The target is a SnoaL-like domain-containing protein from Nocardiopsis.

Target sequence: MGYPAERQRDLTVSALASTIGREHIRLSYEYLNRRDVEGYASLVDPVARFRGPGPRLARGPQAAAELLIGLLPETSTHTLHRIVIEDDQAAVSGTLTTADSTGHDFVDFFSISDHGLLLSWRRFLSA

Starting minibinder: MSPEEIAEYLERLVKGSVPEEMEELRDSGFSDEEKIRRIIAEKIYYLQVLLELIRETDDIADRRAYIRIAPKLFDSLREAVRELNELEAR

Structure prediction before any mutation:
């Protein structure tokens, strides 16, 4: 017994985690634009695994923040176009603009933990 | 409530265990099930408040404090939900 009520409570909690995760995703680009390593790390789940280009893999909040910020061209800025989220998976499209005003379109994929923190990341960047 | 009052309350909310929170309701006349349901409802409400604070707060230190509290409140909420599920299964 309890499966309808139990299921509803679990769905409610999961939806809250996804909703807060979406806000953390949005904030993550603000921290990237500011080069705020500590701010970014605060959004990342303790067991996160972020995949950089090639063989790079960052584990945990500090390493993930350092990886992502270390990849950014100086004075570059993210502008977001769309955030799509379904359950614990998210895709973000946007443009990374460099100092010479050149725009590079990107798509980032995230997963969101049960605590609404960023659990994984991978970027696809156009030329 | 002011941002400081909210932060103080949330810190208290995440520090308490479910048994301690139920003990605070000992004189309420509620059954154990009713107590746990009220505890769950309060935690859900404050997660929603916390979301709005994260969205609206411009102060870096304040926002970071809210972000830090959120996973603790999720742990607290999931424990309370687990307690209710176990109680209902008996």
């Amino acid at each position: 017994m309890g499966y309808p009520a139990e299921r509803q409570r679990d769905l409610t909690v999961s939806a809250l985690a996804s909703t807060i995760g979406r806000e953390h995703i949005r904030l993550s680009y603000e921290y990237l634009n500011r080069r705020d390593v500590e701010g970014y790390a605060s959004l990342v789940d303790p067991v996160a695994r972020f995949r950089g280009p090639g063989p790079r893999l960052a584990r945990g909040p500090q390493a993930a923040a350092e990886l992502l910020i270390g990849l950014l061209p100086e004075t570059s800025t993210h502008t977001l176009h769309r955030i799509v989220i379904e359950d614990d998976q998210a895709a973000v499209s946007g443009t990374l603009t460099t100092a010479d005003s050149t725009g590079h379109d990107f798509v980032d994929f995230f997963s969101i933990s049960d605590h609404g923190l960023l659990l994984s990341w991978r970027r696809f960047l156009s030329a | 409530m002011s941002p400081e009052e909210i932060a103080e309350y949330l810190e208290r909310l995440v520090k308490g265990s479910v048994p301690e929170e139920m003990e605070e309701l000992r004189d309420s006349g509620f059954s154990d099930e009713e107590k746990i349901r009220r505890i769950i409802a309060e935690k859900i409400y404050y997660l929603q408040v916390l979301l709005e604070l994260i969205r609206e707060t411009d102060d870096i230190a304040d926002r970071r404090a809210y972000i830090r509290i959120a996973p603790k409140l999720f742990d607290s909420l999931r424990e309370a939900v687990r307690e209710l599920n176990e109680l209902e299964a008996r």

All structures and binding effects described here are computed predictions, and none is an experimental measurement.

The first mutant combines Leu47 to Pro with Leu77 to Tyr in the binder, and computed binding goes down sharply. In the starting design, Leu47 in helix 3 rests against the target's Leu16 and Ile20, while Leu77 in helix 4 meets target Val13. The mutant has no reliable bound structure. Proline may disturb the helix, but its effect cannot be separated from the tyrosine's. The starting design remains the current lead.

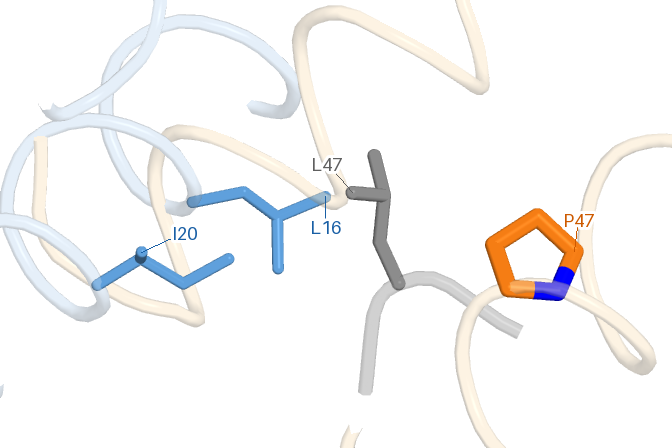
Leu47 to Pro overlaid on the earlier pose near Leu16 and Ile20, with the old side chain gray, the new one orange and target residues blue. Each close-up shows one of several predicted models, with close polar atoms joined by dashes; the text goes by what most predictions agree on, which may be fewer bonds.

Ile54 to Arg with Arg78 to Lys comes out far behind in the prediction. Ile54 only grazes the target's Glu23, His24 and Leu27. Arg78 does more, lying against target Val13 and Asp114 and hydrogen bonding to the Asp114 backbone. Lysine keeps the charge but might not reproduce that bond, although the mutant's placement is too uncertain to tell.

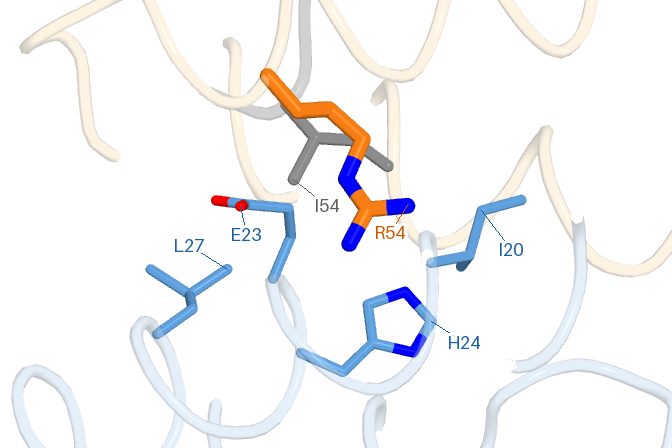
Ile54 to Arg beside target Glu23, His24 and Leu27.

Pairing Ile67 to Thr with Asp75 to Leu is predicted to diminish binding greatly. Ile67 sits against the target's Ser42 and Leu43, and Asp75 hydrogen bonds to target His115. Threonine offers less nonpolar surface and leucine's side chain cannot hydrogen bond, so either could explain why no dependable complex emerges.

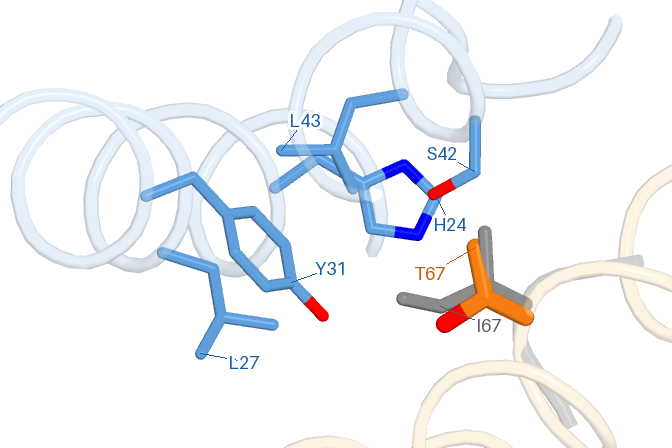
Ile67 to Thr overlaid on the earlier pose near target Ser42 and Leu43.

With Leu47 to Tyr alone, predicted affinity is much lower. The model no longer settles on a binding position, and this time one substitution is responsible. A large ring with a polar hydroxyl probably fits poorly where leucine meets the target's nonpolar Leu16 and Ile20.

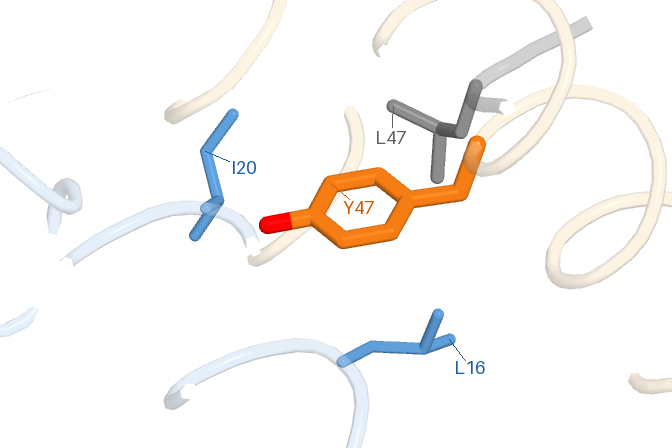
Leu47 to Tyr beside target Leu16 and Ile20.

Leu47 to Phe plus Arg78 to Gly also sends computed binding far down, leaving the docking uncertain. Phenylalanine brings a ring without the hydroxyl to the site by target Leu16 and Ile20. However, glycine removes the side chain that reaches target Val13 and Asp114, and it tends to destabilize helices, so the ring cannot be judged separately.

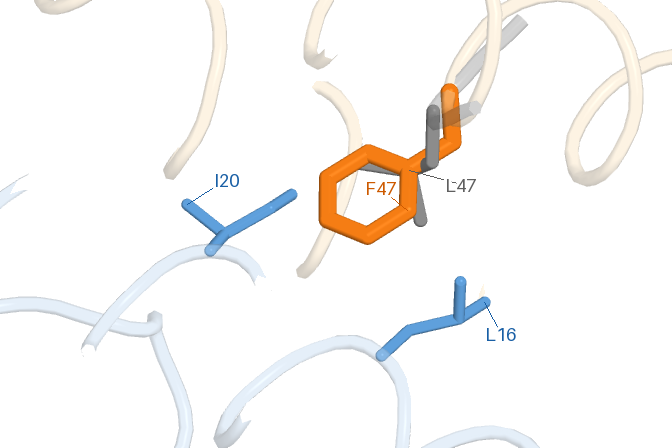
Leu47 to Phe overlaid on the earlier pose near target Leu16 and Ile20.

The mutant carrying Leu51 to His and Ile67 to Phe falls well behind in the prediction, with no trustworthy bound arrangement. Leu51 in helix 3 contacts the target's Ile20 and Glu23, and Ile67 contacts its Ser42 and Leu43. Both substitutions put rigid rings in place of aliphatic side chains, and either might crowd the interface.

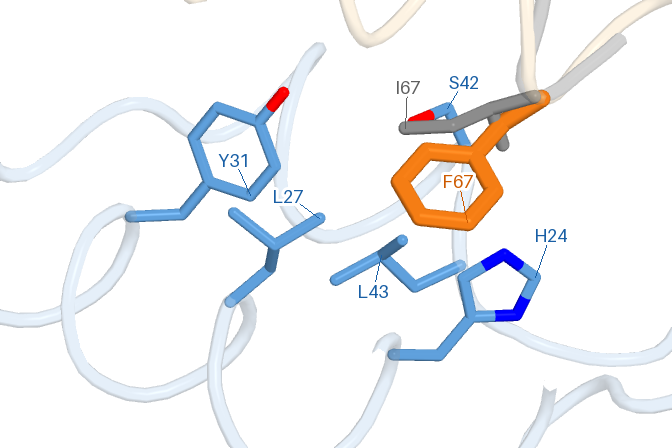
Ile67 to Phe overlaid on the earlier pose near target Ser42 and Leu43.

For Ile54 to Phe with Phe74 to Met, predicted affinity is far lower. Phe74 in helix 4 spans the target's Val13, Leu16, Ala17, Ile20 and His115, a mostly hydrophobic patch. Flexible methionine may fill it less well, or the new ring at 54 may obstruct the approach to target Glu23 and His24. The modelled complex is too doubtful to decide.

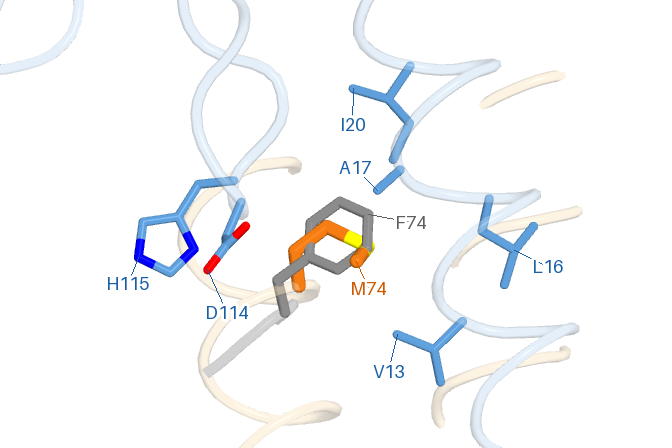
Phe74 to Met among target Val13, Leu16, Ala17, Ile20 and His115.

Ile60 to Arg is predicted to boost binding. Ile60, in helix 4, only brushes the target's Arg34, and the new arginine lies near that same positive charge, which does not explain the gain. The nearby target Asp36 could offer a favorable partner, though no salt bridge is established at this stage. This mutant becomes the current lead.

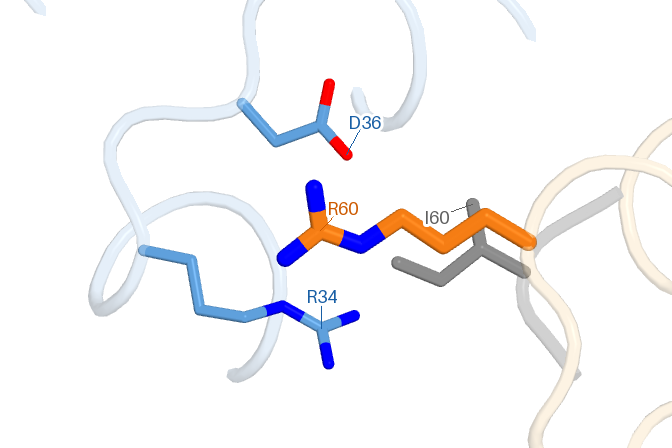
Ile60 to Arg near target Arg34 and Asp36.

Leu77 to Trp makes computed binding go down steeply. Leucine touches target Val13, while tryptophan reaches Arg9 and Asp10 as well. But the binder shifts, and its Ile44 loses target Leu16, its Pro71 loses target Leu117, and its Arg64 loses a salt bridge to target Glu38. The bulky ring seems to win local contacts at the expense of the overall fit.

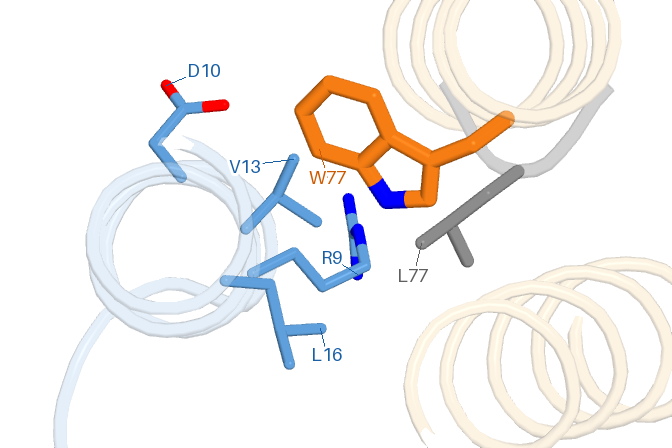
Leu77 to Trp beside target Arg9, Asp10 and Val13.

Leu51 to Ala together with Phe74 to Leu comes out far ahead in the prediction. Both side chains shrink: Ala51 only skims the target's Thr19, Ile20 and Glu23, while Leu74 keeps target Leu16, Ala17 and His115 but gives up Val13 and Ile20. Binder Pro71 loses target Leu117. In return, Ile54 now nestles against target Glu23 and His24, and Leu47 makes firm contact with target Leu16.

Less bulk may let the helices seat more snugly, though neither substitution can be credited alone. Both join Arg60 in the current lead, where that arginine forms a salt bridge with target Asp36.

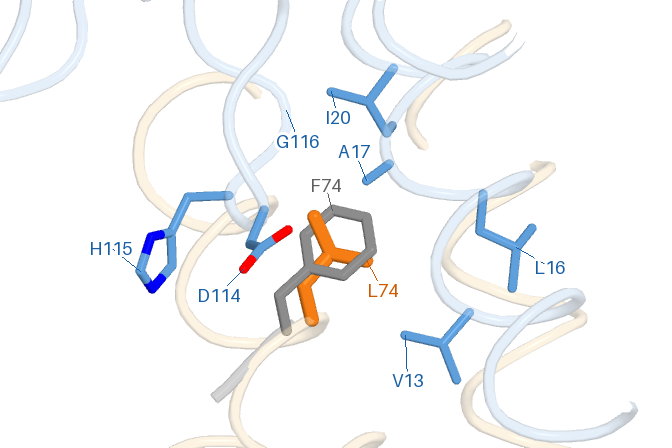
Phe74 to Leu near target Leu16, Ala17 and His115.

Predicted affinity is lower with Arg55 to Gln. Both side chains lie against the target's Glu23, and glutamine avoids placing a positive charge near target Arg26. The loss suggests that attraction to the acidic Glu23 outweighs that repulsion, so the current lead keeps its arginine.

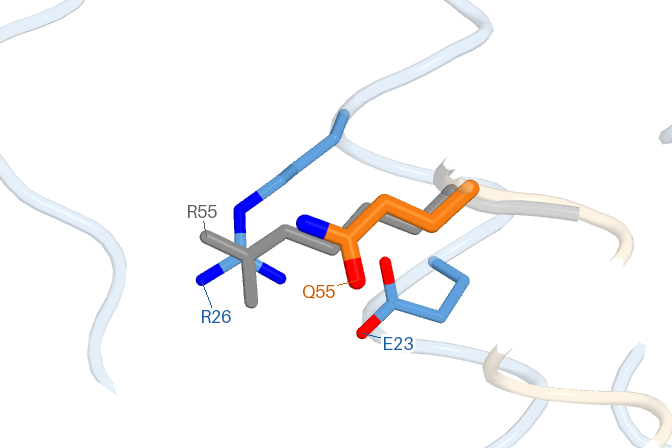
Arg55 to Gln near target Glu23 and Arg26.

Arg64 to Tyr with Ile67 to Lys is predicted to diminish binding severely, and no convincing complex forms. In the current lead, Arg64 leans on target Ser42, and Ile67 is tucked against target His24, Ser42 and Leu43. Burying a lysine's charge there could be costly, although the tyrosine may contribute too.

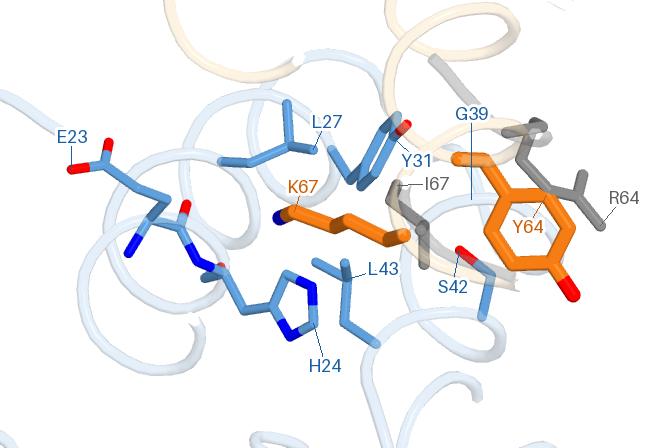
Ile67 to Lys and Arg64 to Tyr overlaid on the earlier pose near target His24, Ser42 and Leu43.

Leu74 to Met comes out behind in the prediction. Methionine retains the target's Ala17 and His115 but loses Leu16, and renewed contact between binder Pro71 and target Leu117 does not compensate. Branched leucine appears to fill this site better than an unbranched chain.

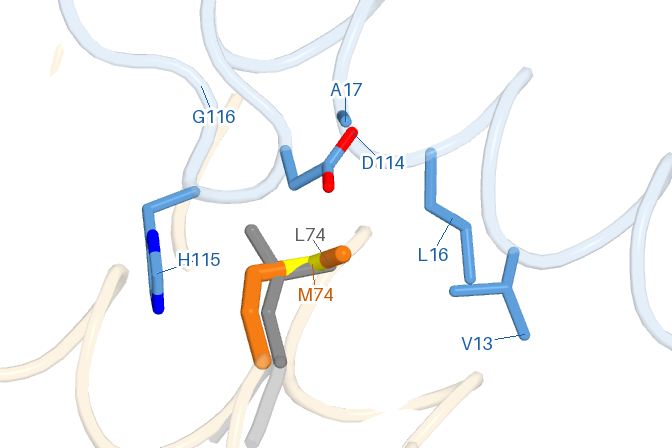
Leu74 to Met near target Leu16, Ala17 and His115.

With Gln48 to Leu and Arg55 to His, computed binding goes down heavily and the binder cannot be placed reliably. Gln48 has only glancing contact with target Leu16, while Arg55 lies along target Glu23. Histidine is shorter and mostly neutral, so the loss fits a preference for positive charge at 55, but the leucine may share the blame.

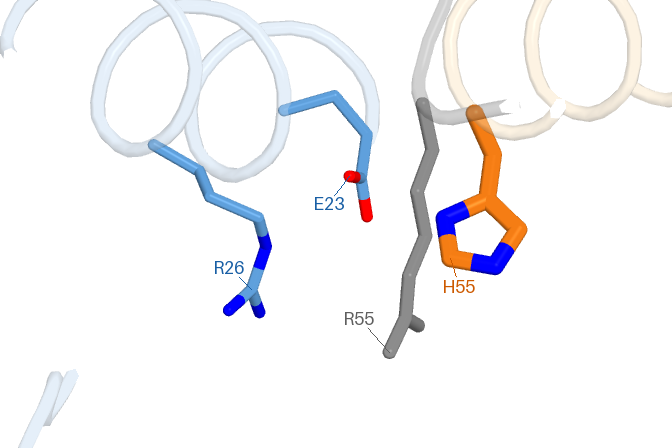
Arg55 to His overlaid on the earlier pose near target Glu23 and Arg26.

Combining Asn85 to Ile and Glu88 to Phe leaves predicted affinity much lower and the bound structure unresolved. Near the end of helix 4, Asn85 touches target Glu6 and hydrogen bonds to target Arg9. Glu88 touches target Met1 and forms a salt bridge with the same arginine. The nonpolar replacements can make neither bond, a likely cause of the loss.

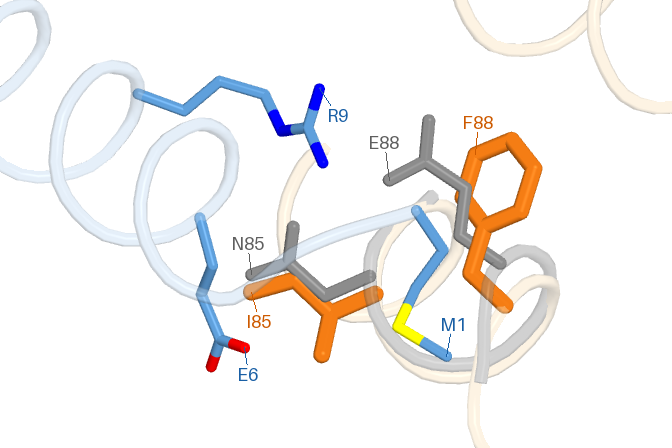
Asn85 to Ile and Glu88 to Phe overlaid on the earlier pose near target Met1, Glu6 and Arg9.

Ile44 to Val plus Ile54 to His lands far behind in the prediction, without a credible docking position. Ile44 meets target Leu16, and Ile54 fits against target Glu23 and His24. Valine trims only one carbon, whereas histidine changes both shape and polarity, making it the likelier cause, though the pair does not establish that.

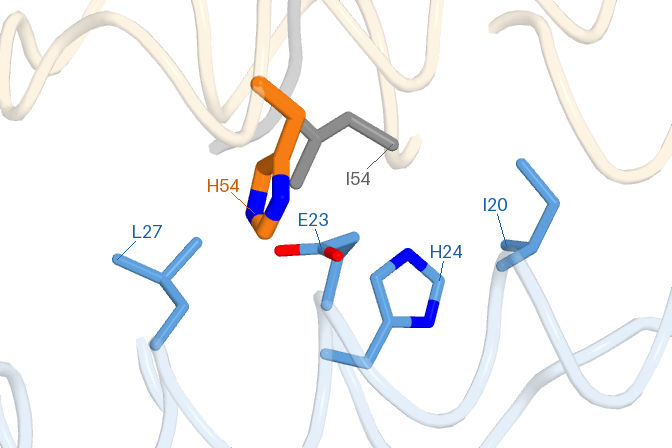
Ile54 to His overlaid on the earlier pose near target Glu23 and His24.

Ala41 to Glu leaves computed binding essentially unchanged. Neither side chain at this helix 3 position makes lasting contact with the target, so the added charge presumably has little to act on. The substitution is not kept.

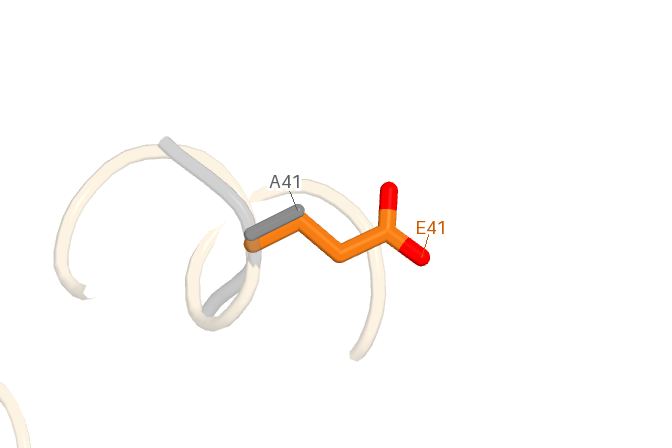
Ala41 to Glu, with no target residue close enough to be drawn.

Leu47 to Phe with Ile54 to Thr is predicted to diminish binding. Phe47 keeps target Leu16 and adds Ile20, so a ring can be accommodated in this mutant. Thr54, however, trades target Glu23 and His24 for Ile20. Elsewhere, binder Arg60 loses its salt bridge to target Asp36, Ala70 loses target Ile20, and Leu74 loses target Leu16. Together the substitutions seem to unsettle the neighboring helix.

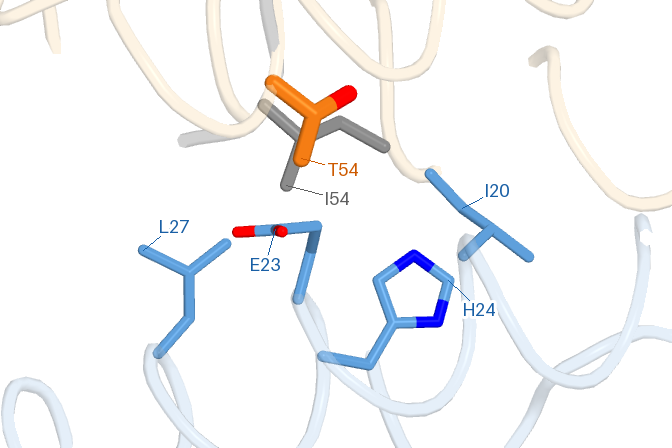
Ile54 to Thr near target Ile20, Glu23 and His24.

For Ile44 to Ser with Tyr66 to Phe, predicted affinity is about the same. Serine retains only a faint contact with target Leu16, but binder Gln48 now rests against that residue and may make up the difference. Position 66 has no persistent target contact with either ring. The current lead stays in place.

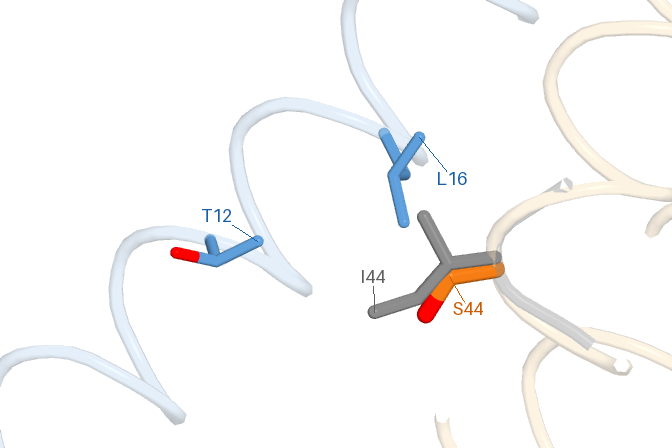
Ile44 to Ser near target Thr12 and Leu16.

The best design overall carries Leu51 to Ala, Ile60 to Arg and Phe74 to Leu. It comes out far ahead of the starting design in the prediction, and its interface is modelled with confidence.

Final sequence: MSPEEIAEYLERLVKGSVPEEMEELRDSGFSDEEKIRRIIAEKIYYLQVLAELIRETDDRADRRAYIRIAPKLLDSLREAVRELNELEAR

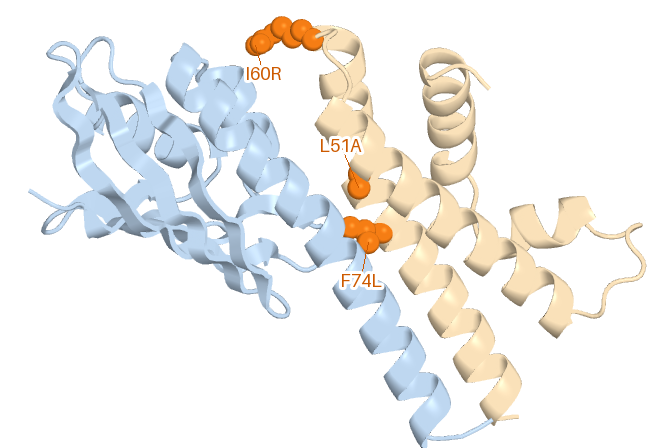
The whole final complex, with the target pale blue, the binder pale orange and the side chains that differ from the start as orange spheres.

Against this target, the predictions favor moderately sized aliphatic side chains along the hydrophobic stripe of Val13, Leu16, Ala17 and Ile20. Binder Leu47, Leu74 and Leu77 serve this role, with the small Ala51 favored in combination with Leu74. Binder Ile54 and Ile67 extend the packing toward target His24 and Leu43, and every mutant altering them falls behind, though always with a second substitution present. Binder positions 41, 44 and 66 appear more forgiving.

Around that core, the predictions favor arginine at binder positions 55 and 60, near the target's Glu23 and Asp36. The model also retains salt bridges from binder Arg63 to target Glu30 and from Glu88 to target Arg9, plus hydrogen bonds from binder Asp75, Arg78 and Asn85 to target His115, the Asp114 backbone and Arg9, respectively. These look worth preserving, although none is tested alone. The clearest things to avoid are tyrosine at 47, tryptophan at 77, methionine in place of Leu74, and loss of the positive charge at 55.